# Designing a minibinder for a DUF2200 protein

The starting design is a 93-residue helical minibinder set against a DUF2200 domain-containing protein from Erysipelotrichaceae.

Target: MSKLNTMTTEFTTYYAHVLKEAEDRNHTKEQVDTIIMWLTGYDEKALNQMIESRIDMEHFIKEAPAIHPNASMIQGRVNGEVVQDMQESTLKTIRQLEVLLEQLNKDEPLSTILRK

Starting design: DESNESLDEYIDVLYDLAYSFRDDDKEEFEEPVRRGREYIKNISEEKKEEARKILEEAIDIFKNNGGGDFQRARLDIAEAIWALLELAEEEEQ

Modelled complex:
């Protein structure tokens, strides 16, 4: 959406924004959470703990239990960068999440969003 | 530059406001409000009214305790922080 430094933004602030965008488009918190949990390996309890913490995005991603192996299948462009061409990094994972959430905002079904 | 440092400090105390529902400290609420009002003095006249509305909405959410759903109230305040971050981005110069 903007040039905000997503890595230093608190996770809860980012989450609140993406949740609002999804809910404005008649999607649910459960769909947003499913996408995040799929990518990061957090389960529902751990994700809820992170939502209620002051962890920033960088640390949220770095402390993820297990980035999904199929994250490598995520393709897209964010802020002019081609995500699949990026070096493996915390920032790449954040961009991958942004691709998935944008697909939700375009009304793509979870079966398409969650790479197999 | 000093204005960027002020913004970073203001955003940080807004995060303290967002988490005050868990700790319920009145001092933590009053300090972010004070610093937010200082930030508003330093932005262009074009954006002052929007920034003020954002801050007052956050204050109202805190005062109404989010209708008893503390996580949802905190998320509503966090969205206000996001909106202010976007406004600050527009005001970079």
């Amino acid at each position: 959406m903007s040039k905000l430094n997503t890595m230093t933004t608190e996770f809860t602030t980012y989450y609140a924004h993406v949740l609002k965008e999804a809910e404005d488009r008649n999607h649910t918190k459960e769909q947003v959470d499913t996408i995040i949990m799929w990518l990061t390996g957090y389960d529902e309890k751990a994700l809820n703990q992170m939502i209620e913490s002051r962890i920033d995005m960088e640390h949220f991603i770095k402390e993820a239990p297990a980035i999904h192996p199929n994250a490598s299948m995520i393709q897209g462009r964010v802020n002019g960068e081609v995500v699949q061409d990026m070096q493996e990094s915390t920032l790449k994972t954040i961009r991958q999440l942004e691709v998935l959430l944008e697909q939700l905002n375009k009304d793509e079904p979870l079966s398409t969003i969650l790479r197999k | 530059d000093e204005s960027n440092e002020s913004l970073d400090e203001y955003i940080d105390v807004l995060y303290d406001l967002a988490y005050s529902f868990r700790d319920d400290d009145k001092e933590e609420f009053e300090e972010p409000v004070r610093r937010g009002r200082e930030y508003i003095k330093n932005i262009s006249e074009e954006k002052k009214e929007e920034a003020r509305k954002i801050l007052e909405e956050a204050i109202d959410i805190f005062k109404n305790n989010g209708g008893g759903d503390f996580q949802r109230a905190r998320l509503d305040i966090a969205e206000a922080i996001w909106a202010l971050l976007e406004l600050a981005e527009e005001e970079e110069q």

The binder's helix 4 makes most of the contacts. Its Trp82 lies against the target's Leu4, Thr13, Tyr14 and His17, Leu75 against the target's Tyr15 and Ala16, and Gln71 hydrogen-bonds to the target's Asn48 and Glu52. Helix 1 adds contacts around the target's Glu10 and Arg54.

Every structure and outcome here is a computed prediction, never a laboratory measurement. Swaps are always in the binder, and each trial modifies the baseline, the best design so far.

## Trial 1

What do Asp16Gln in helix 1 and Trp82Ser in helix 4 do together? They are predicted to destabilize the complex. Asp16 has no lasting contact, whereas Trp82 covers a broad patch and hydrogen-bonds to target His17. The variant cannot be placed reliably. Losing the ring is a plausible cause, though the swaps are not separated. The baseline stands.

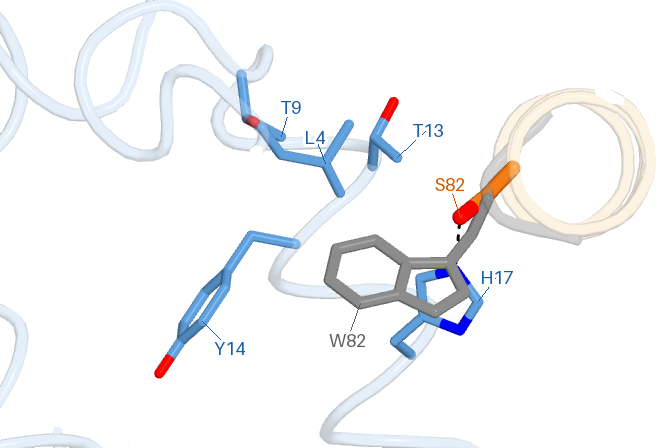
Trp82Ser near target Leu4, Thr13, Tyr14 and His17, with the old side chain gray, the new orange and target residues blue. Each close-up shows one of several predicted models, with close polar atoms joined by dashes; only those that persist from model to model count as bonds in the text.

## Trial 2

How does Trp82Asn fare alone? It is expected to hurt and is dropped. No dependable binding arrangement emerges. Asparagine can form hydrogen bonds, but probably cannot replace the broad surface that tryptophan presents.

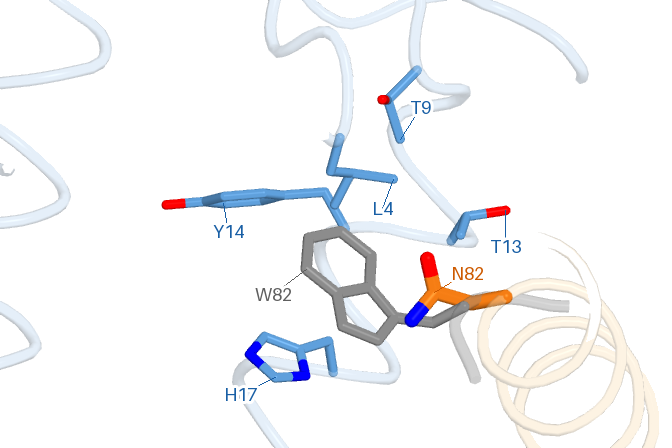
Trp82Asn near target Leu4, Thr13, Tyr14 and His17.

## Trial 3

What follows from Arg72His in helix 4? The variant is predicted to bind worse and is set aside. Arg72 forms a salt bridge with target Glu23, and histidine is shorter and mostly uncharged. With the variant's placement uncertain, however, the cause remains open.

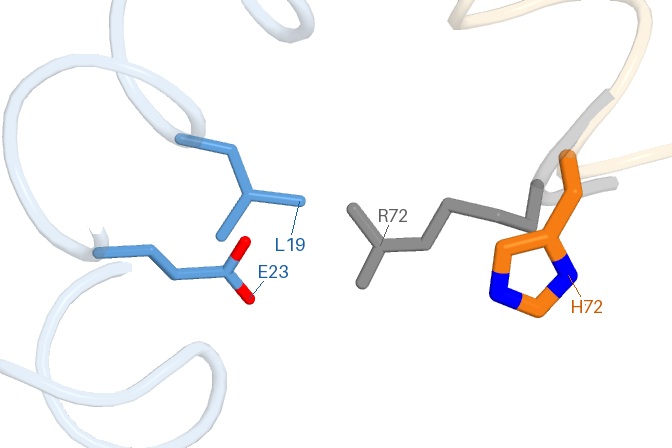
Arg72His near target Leu19 and Glu23.

## Trial 4

What about Asn4Ile in a loop with Phe70Lys in helix 4? The pair is superior by the score and becomes the baseline. Neither position touches the target steadily, before or after, and binder Glu89 stops packing against target Lys3. The contacts do not explain the gain.

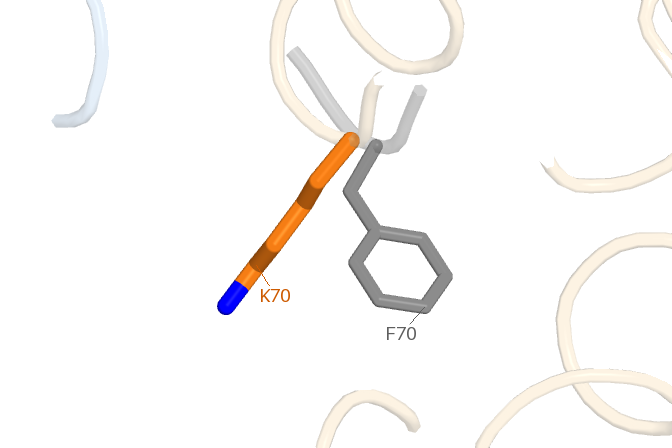
Phe70Lys, with no target residue near enough to draw.

## Trial 5

How do Arg74Leu and Trp82Gln, both in helix 4, affect the design? They are predicted to be severely damaging and are discarded. Arg74 rests against target Glu52 and hydrogen-bonds to its backbone, a bond leucine's side chain cannot make. Glutamine removes the ring at 82. Either loss could explain why no convincing complex appears.

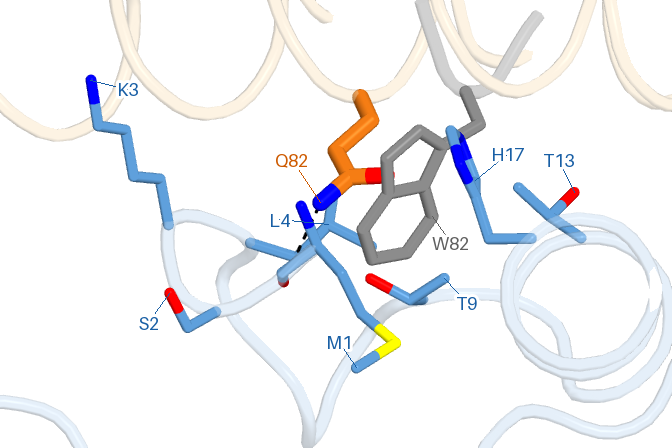
Trp82Gln near target Leu4, Thr9, Thr13 and His17.

## Trial 6

What does Arg35Asp do in helix 2? It is expected to hurt, so arginine stays. In this baseline, Arg35 packs against target Glu10 and forms a salt bridge with it. Aspartate makes no steady contact, probably being too short and like-charged. A new hydrogen bond from binder Arg74 to the backbone of target Ser53 does not compensate.

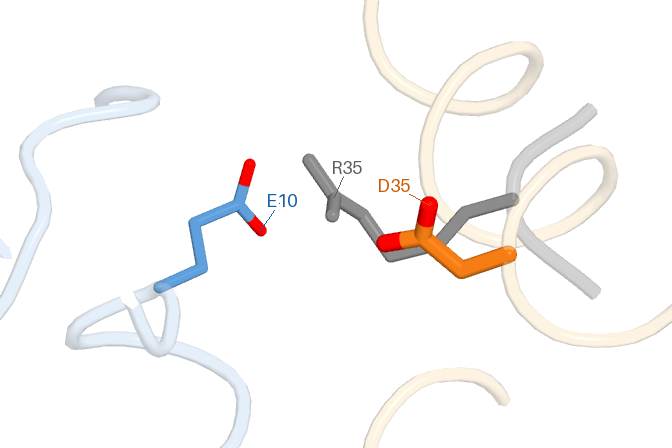
Arg35Asp near target Glu10.

## Trial 7

What happens with Leu75Tyr and Glu86Gly in helix 4? The variant is far inferior by the score, and the baseline holds. Leu75 sits against target Tyr15 and Ala16, and Glu86 against target Ser2. Tyrosine may crowd its site and glycine may loosen the helix, but there is no trustworthy placement to confirm either.

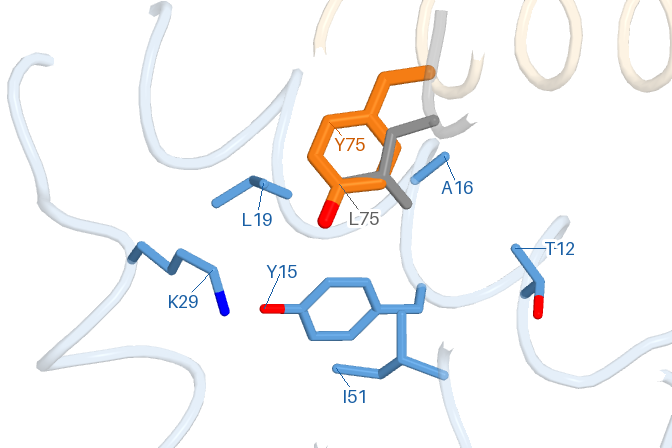
Leu75Tyr near target Tyr15, Ala16, Leu19 and Ile51.

## Trial 8

Does Leu85Met in helix 4 matter? It is predicted to be tolerated, with essentially no change, and is not adopted. Both side chains pack against target Leu4, as suits two nonpolar residues of similar size.

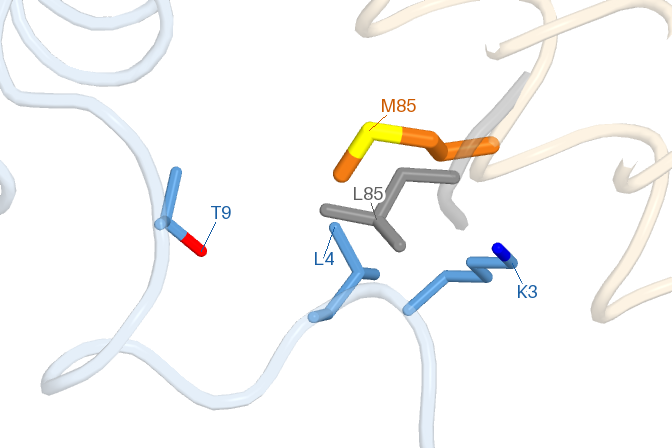
Leu85Met near target Lys3, Leu4 and Thr9.

## Trial 9

How do Arg35Lys, Leu75Val and Glu86His fare together? They are predicted to destabilize the complex and are left behind. Lysine keeps the charge that pairs with target Glu10, valine shortens the side chain facing target Tyr15 and Ala16, and histidine replaces the residue touching target Ser2. The binder's position becomes uncertain, and no single swap can be blamed.

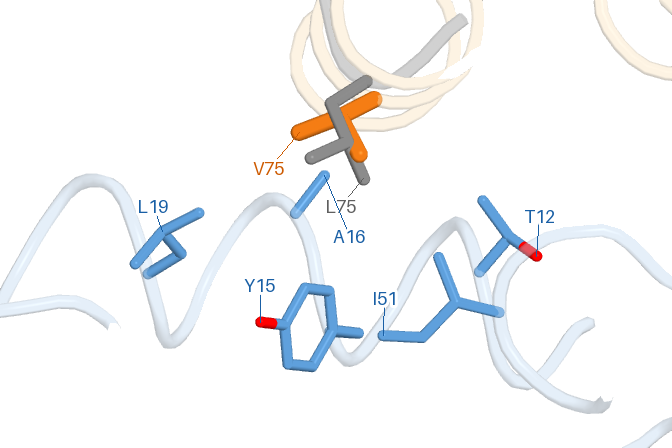
Leu75Val near target Tyr15, Ala16, Leu19 and Ile51.

## Trial 10

What comes of Glu79Ser and Leu85Phe in helix 4? The pair is about level by the score, so the baseline remains. Ser79 loses glutamate's hydrogen bond to the backbone of target His17, but touches target Ala16 as well as Lys20. Phe85 reaches target Lys3 alongside Leu4. The binder shifts, and its Glu89 stops packing against target Leu4, so gains and losses may cancel.

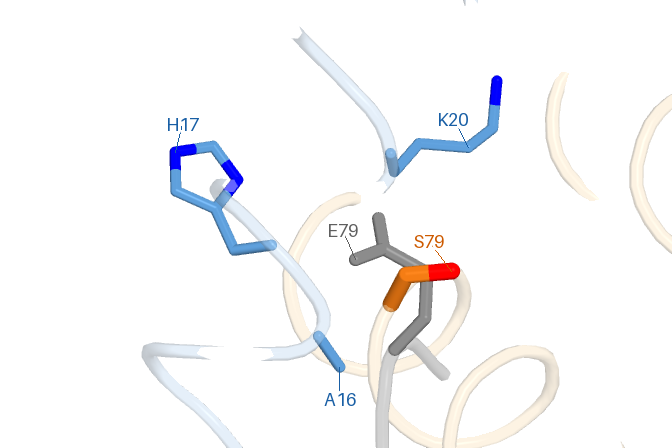
Glu79Ser near target Ala16, His17 and Lys20.

## Trial 11

What do Glu79Ala, Trp82Tyr and Leu85Met do together? They are predicted to stabilize the complex, and all three enter the baseline. Ala79 packs against target Ala16 and Lys20. Tyr82 keeps a ring against target Thr13, Tyr14 and His17, trades target Leu4 and Thr9 for Met1, and hydrogen-bonds to the backbone of target Ser2 instead of to His17. Met85 moves to target Ser2, and binder Glu28 gains a salt bridge with target Arg54. Leu85Met alone was neutral, so the gain probably involves the other swaps.

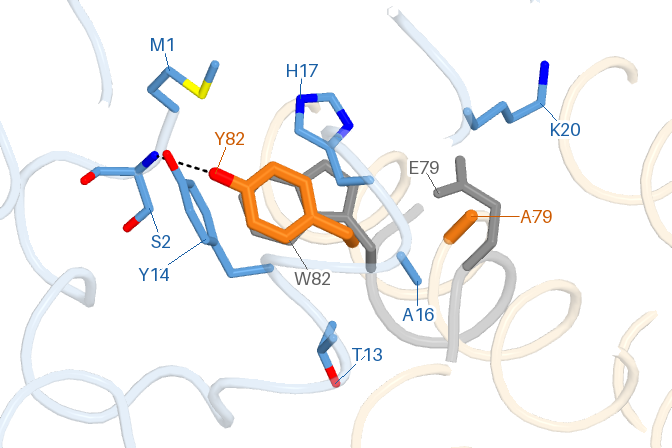
Trp82Tyr and Glu79Ala near target Met1, Ser2, Tyr14, Ala16, His17 and Lys20.

## Trial 12

What about Glu31Trp in helix 2 with Leu75Phe and Tyr82Ile? This variant is predicted to bind far worse and is rejected. Glu31 has no steady contact, but the other swaps add bulk against target Tyr15 and Ala16 and remove the ring beside target Tyr14 and His17. No reliable complex emerges, and the three effects cannot be separated.

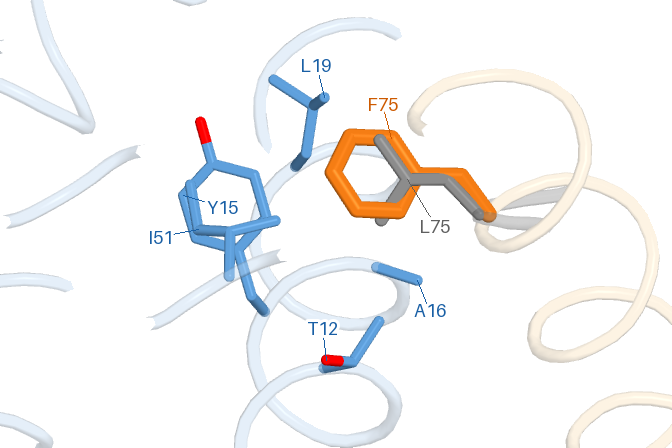
Leu75Phe near target Tyr15, Ala16, Leu19 and Ile51.

## Trial 13

How does Gln71Ile in helix 4 fare? It is predicted to be damaging, so glutamine stays. Gln71 hydrogen-bonds to target Asn48 and Glu52 and packs against target Ile51 and Glu52. Isoleucine retains only the packing with Glu52, suggesting that this site rewards a polar tip.

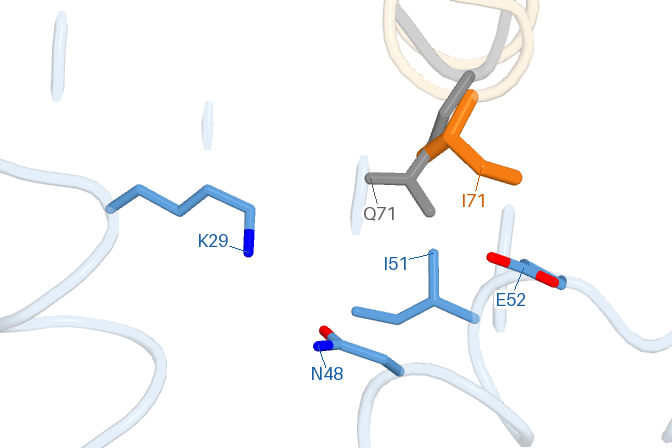
Gln71Ile near target Asn48, Ile51 and Glu52.

## Trial 14

What follows from Ala79Thr and Met85Lys? They are expected to hurt greatly and are not kept. Thr79 still meets target Lys20 but loses target Ala16, while Lys85 leaves target Ser2 and only grazes target Leu4. Binder Tyr82 trades target Met1 for Leu4, and binder Glu28 loses its salt bridge. Branching at 79, charge at 85, or both may disturb the fit.

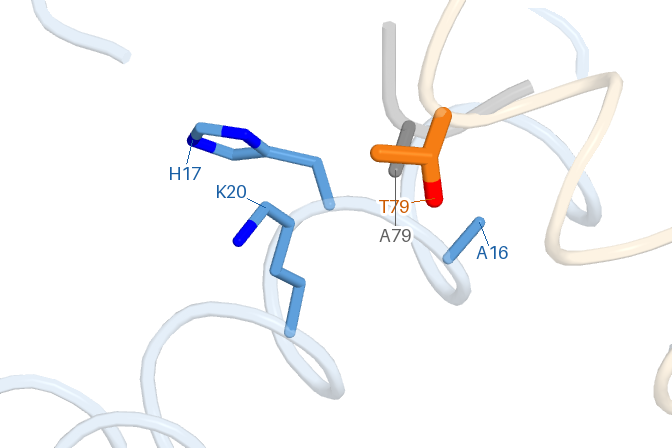
Ala79Thr near target Ala16, His17 and Lys20.

## Trial 15

What does Ala78Gly do in helix 4? It is predicted to be highly advantageous and joins the baseline. Ala78 only brushes target Thr12, Thr13 and Ala16, and glycine brushes the last two. Elsewhere, binder Glu31 gains packing with target Glu10, and binder Arg35 hydrogen-bonds to target Thr8. Glycine usually weakens helices, but removing the methyl may let the binder settle differently. The gain comes despite binder Glu28 and Arg72 losing their salt bridges, so neither appears essential.

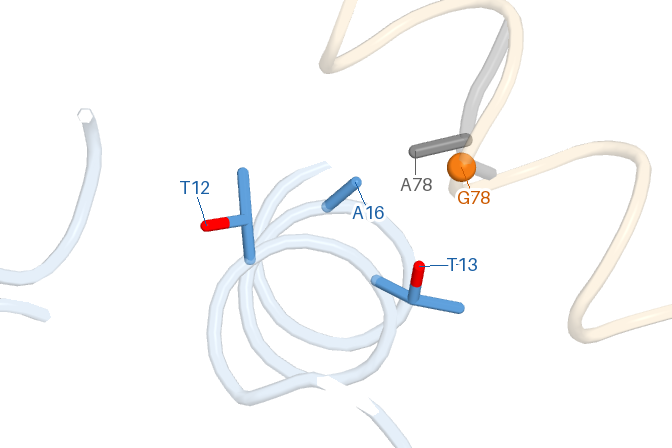
Ala78Gly near target Thr12, Thr13 and Ala16.

## Trial 16

What happens with Lys53Glu in helix 3 and Gly78Ala? The pair is predicted to destabilize the complex greatly, leaving the baseline unchanged. Position 53 has no steady contact either way. With alanine back, the contacts binder Glu31 and Arg35 just gained disappear, and binder Arg72's salt bridge returns. This mirrors the previous trial and points to position 78, although Lys53Glu may contribute: binder Glu57 also ends up near the like-charged target Asp24.

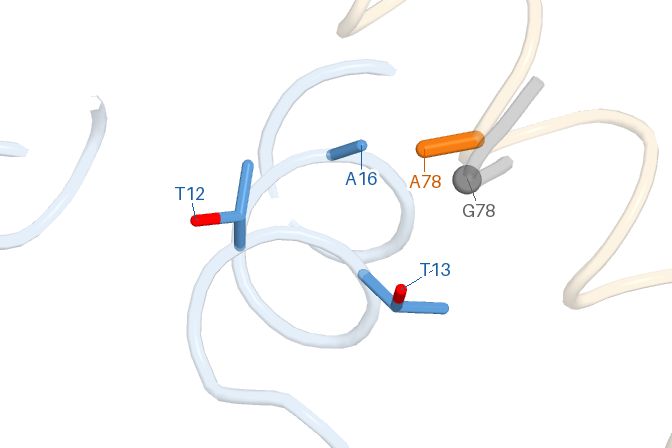
Gly78Ala near target Thr12, Thr13 and Ala16.

## What this target wants

The best design comes from trial 15 and carries Asn4Ile, Phe70Lys, Ala78Gly, Glu79Ala, Trp82Tyr and Leu85Met. It is predicted to bind far better than the start, with a confidently modelled interface.

Final design: DESIESLDEYIDVLYDLAYSFRDDDKEEFEEPVRRGREYIKNISEEKKEEARKILEEAIDIFKNNGGGDKQRARLDIGAAIYALMELAEEEEQ

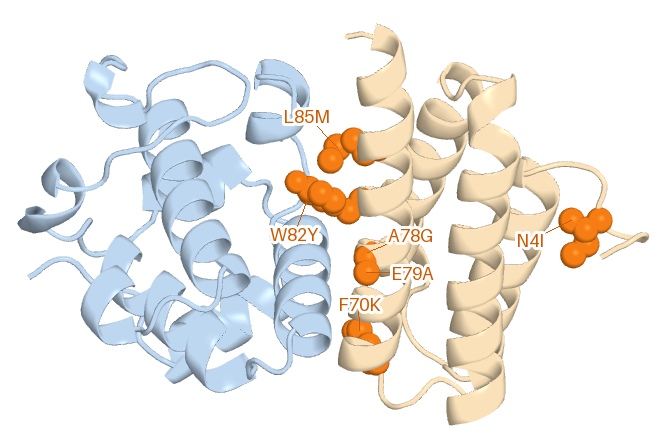
The final complex, with the target pale blue, the binder pale orange and side chains that differ from the start as orange spheres.

The predictions favor a helix 4 with glycine at 78, opposite target Thr13 and Ala16, and an aromatic ring at 82 against target Tyr14 and His17. They also favor leucine at 75, alanine at 79 and a nonpolar side chain at 85, though those preferences rest largely on combined swaps.

Polar contacts surround this core. Binder Gln71 hydrogen-bonds to target Glu52, Arg35 to target Thr8, and Glu89 to target Ser2 and Asn5. Binder Arg74, Glu27 and Glu57 form salt bridges with target Glu10, Arg54 and Lys20, respectively.

The predictions argue against non-aromatic residues at 82, restoring alanine at 78, aspartate at 35, isoleucine at 71 and histidine at 72. More tentatively, they discourage enlarging or shrinking Leu75, and pairing threonine at 79 with lysine at 85.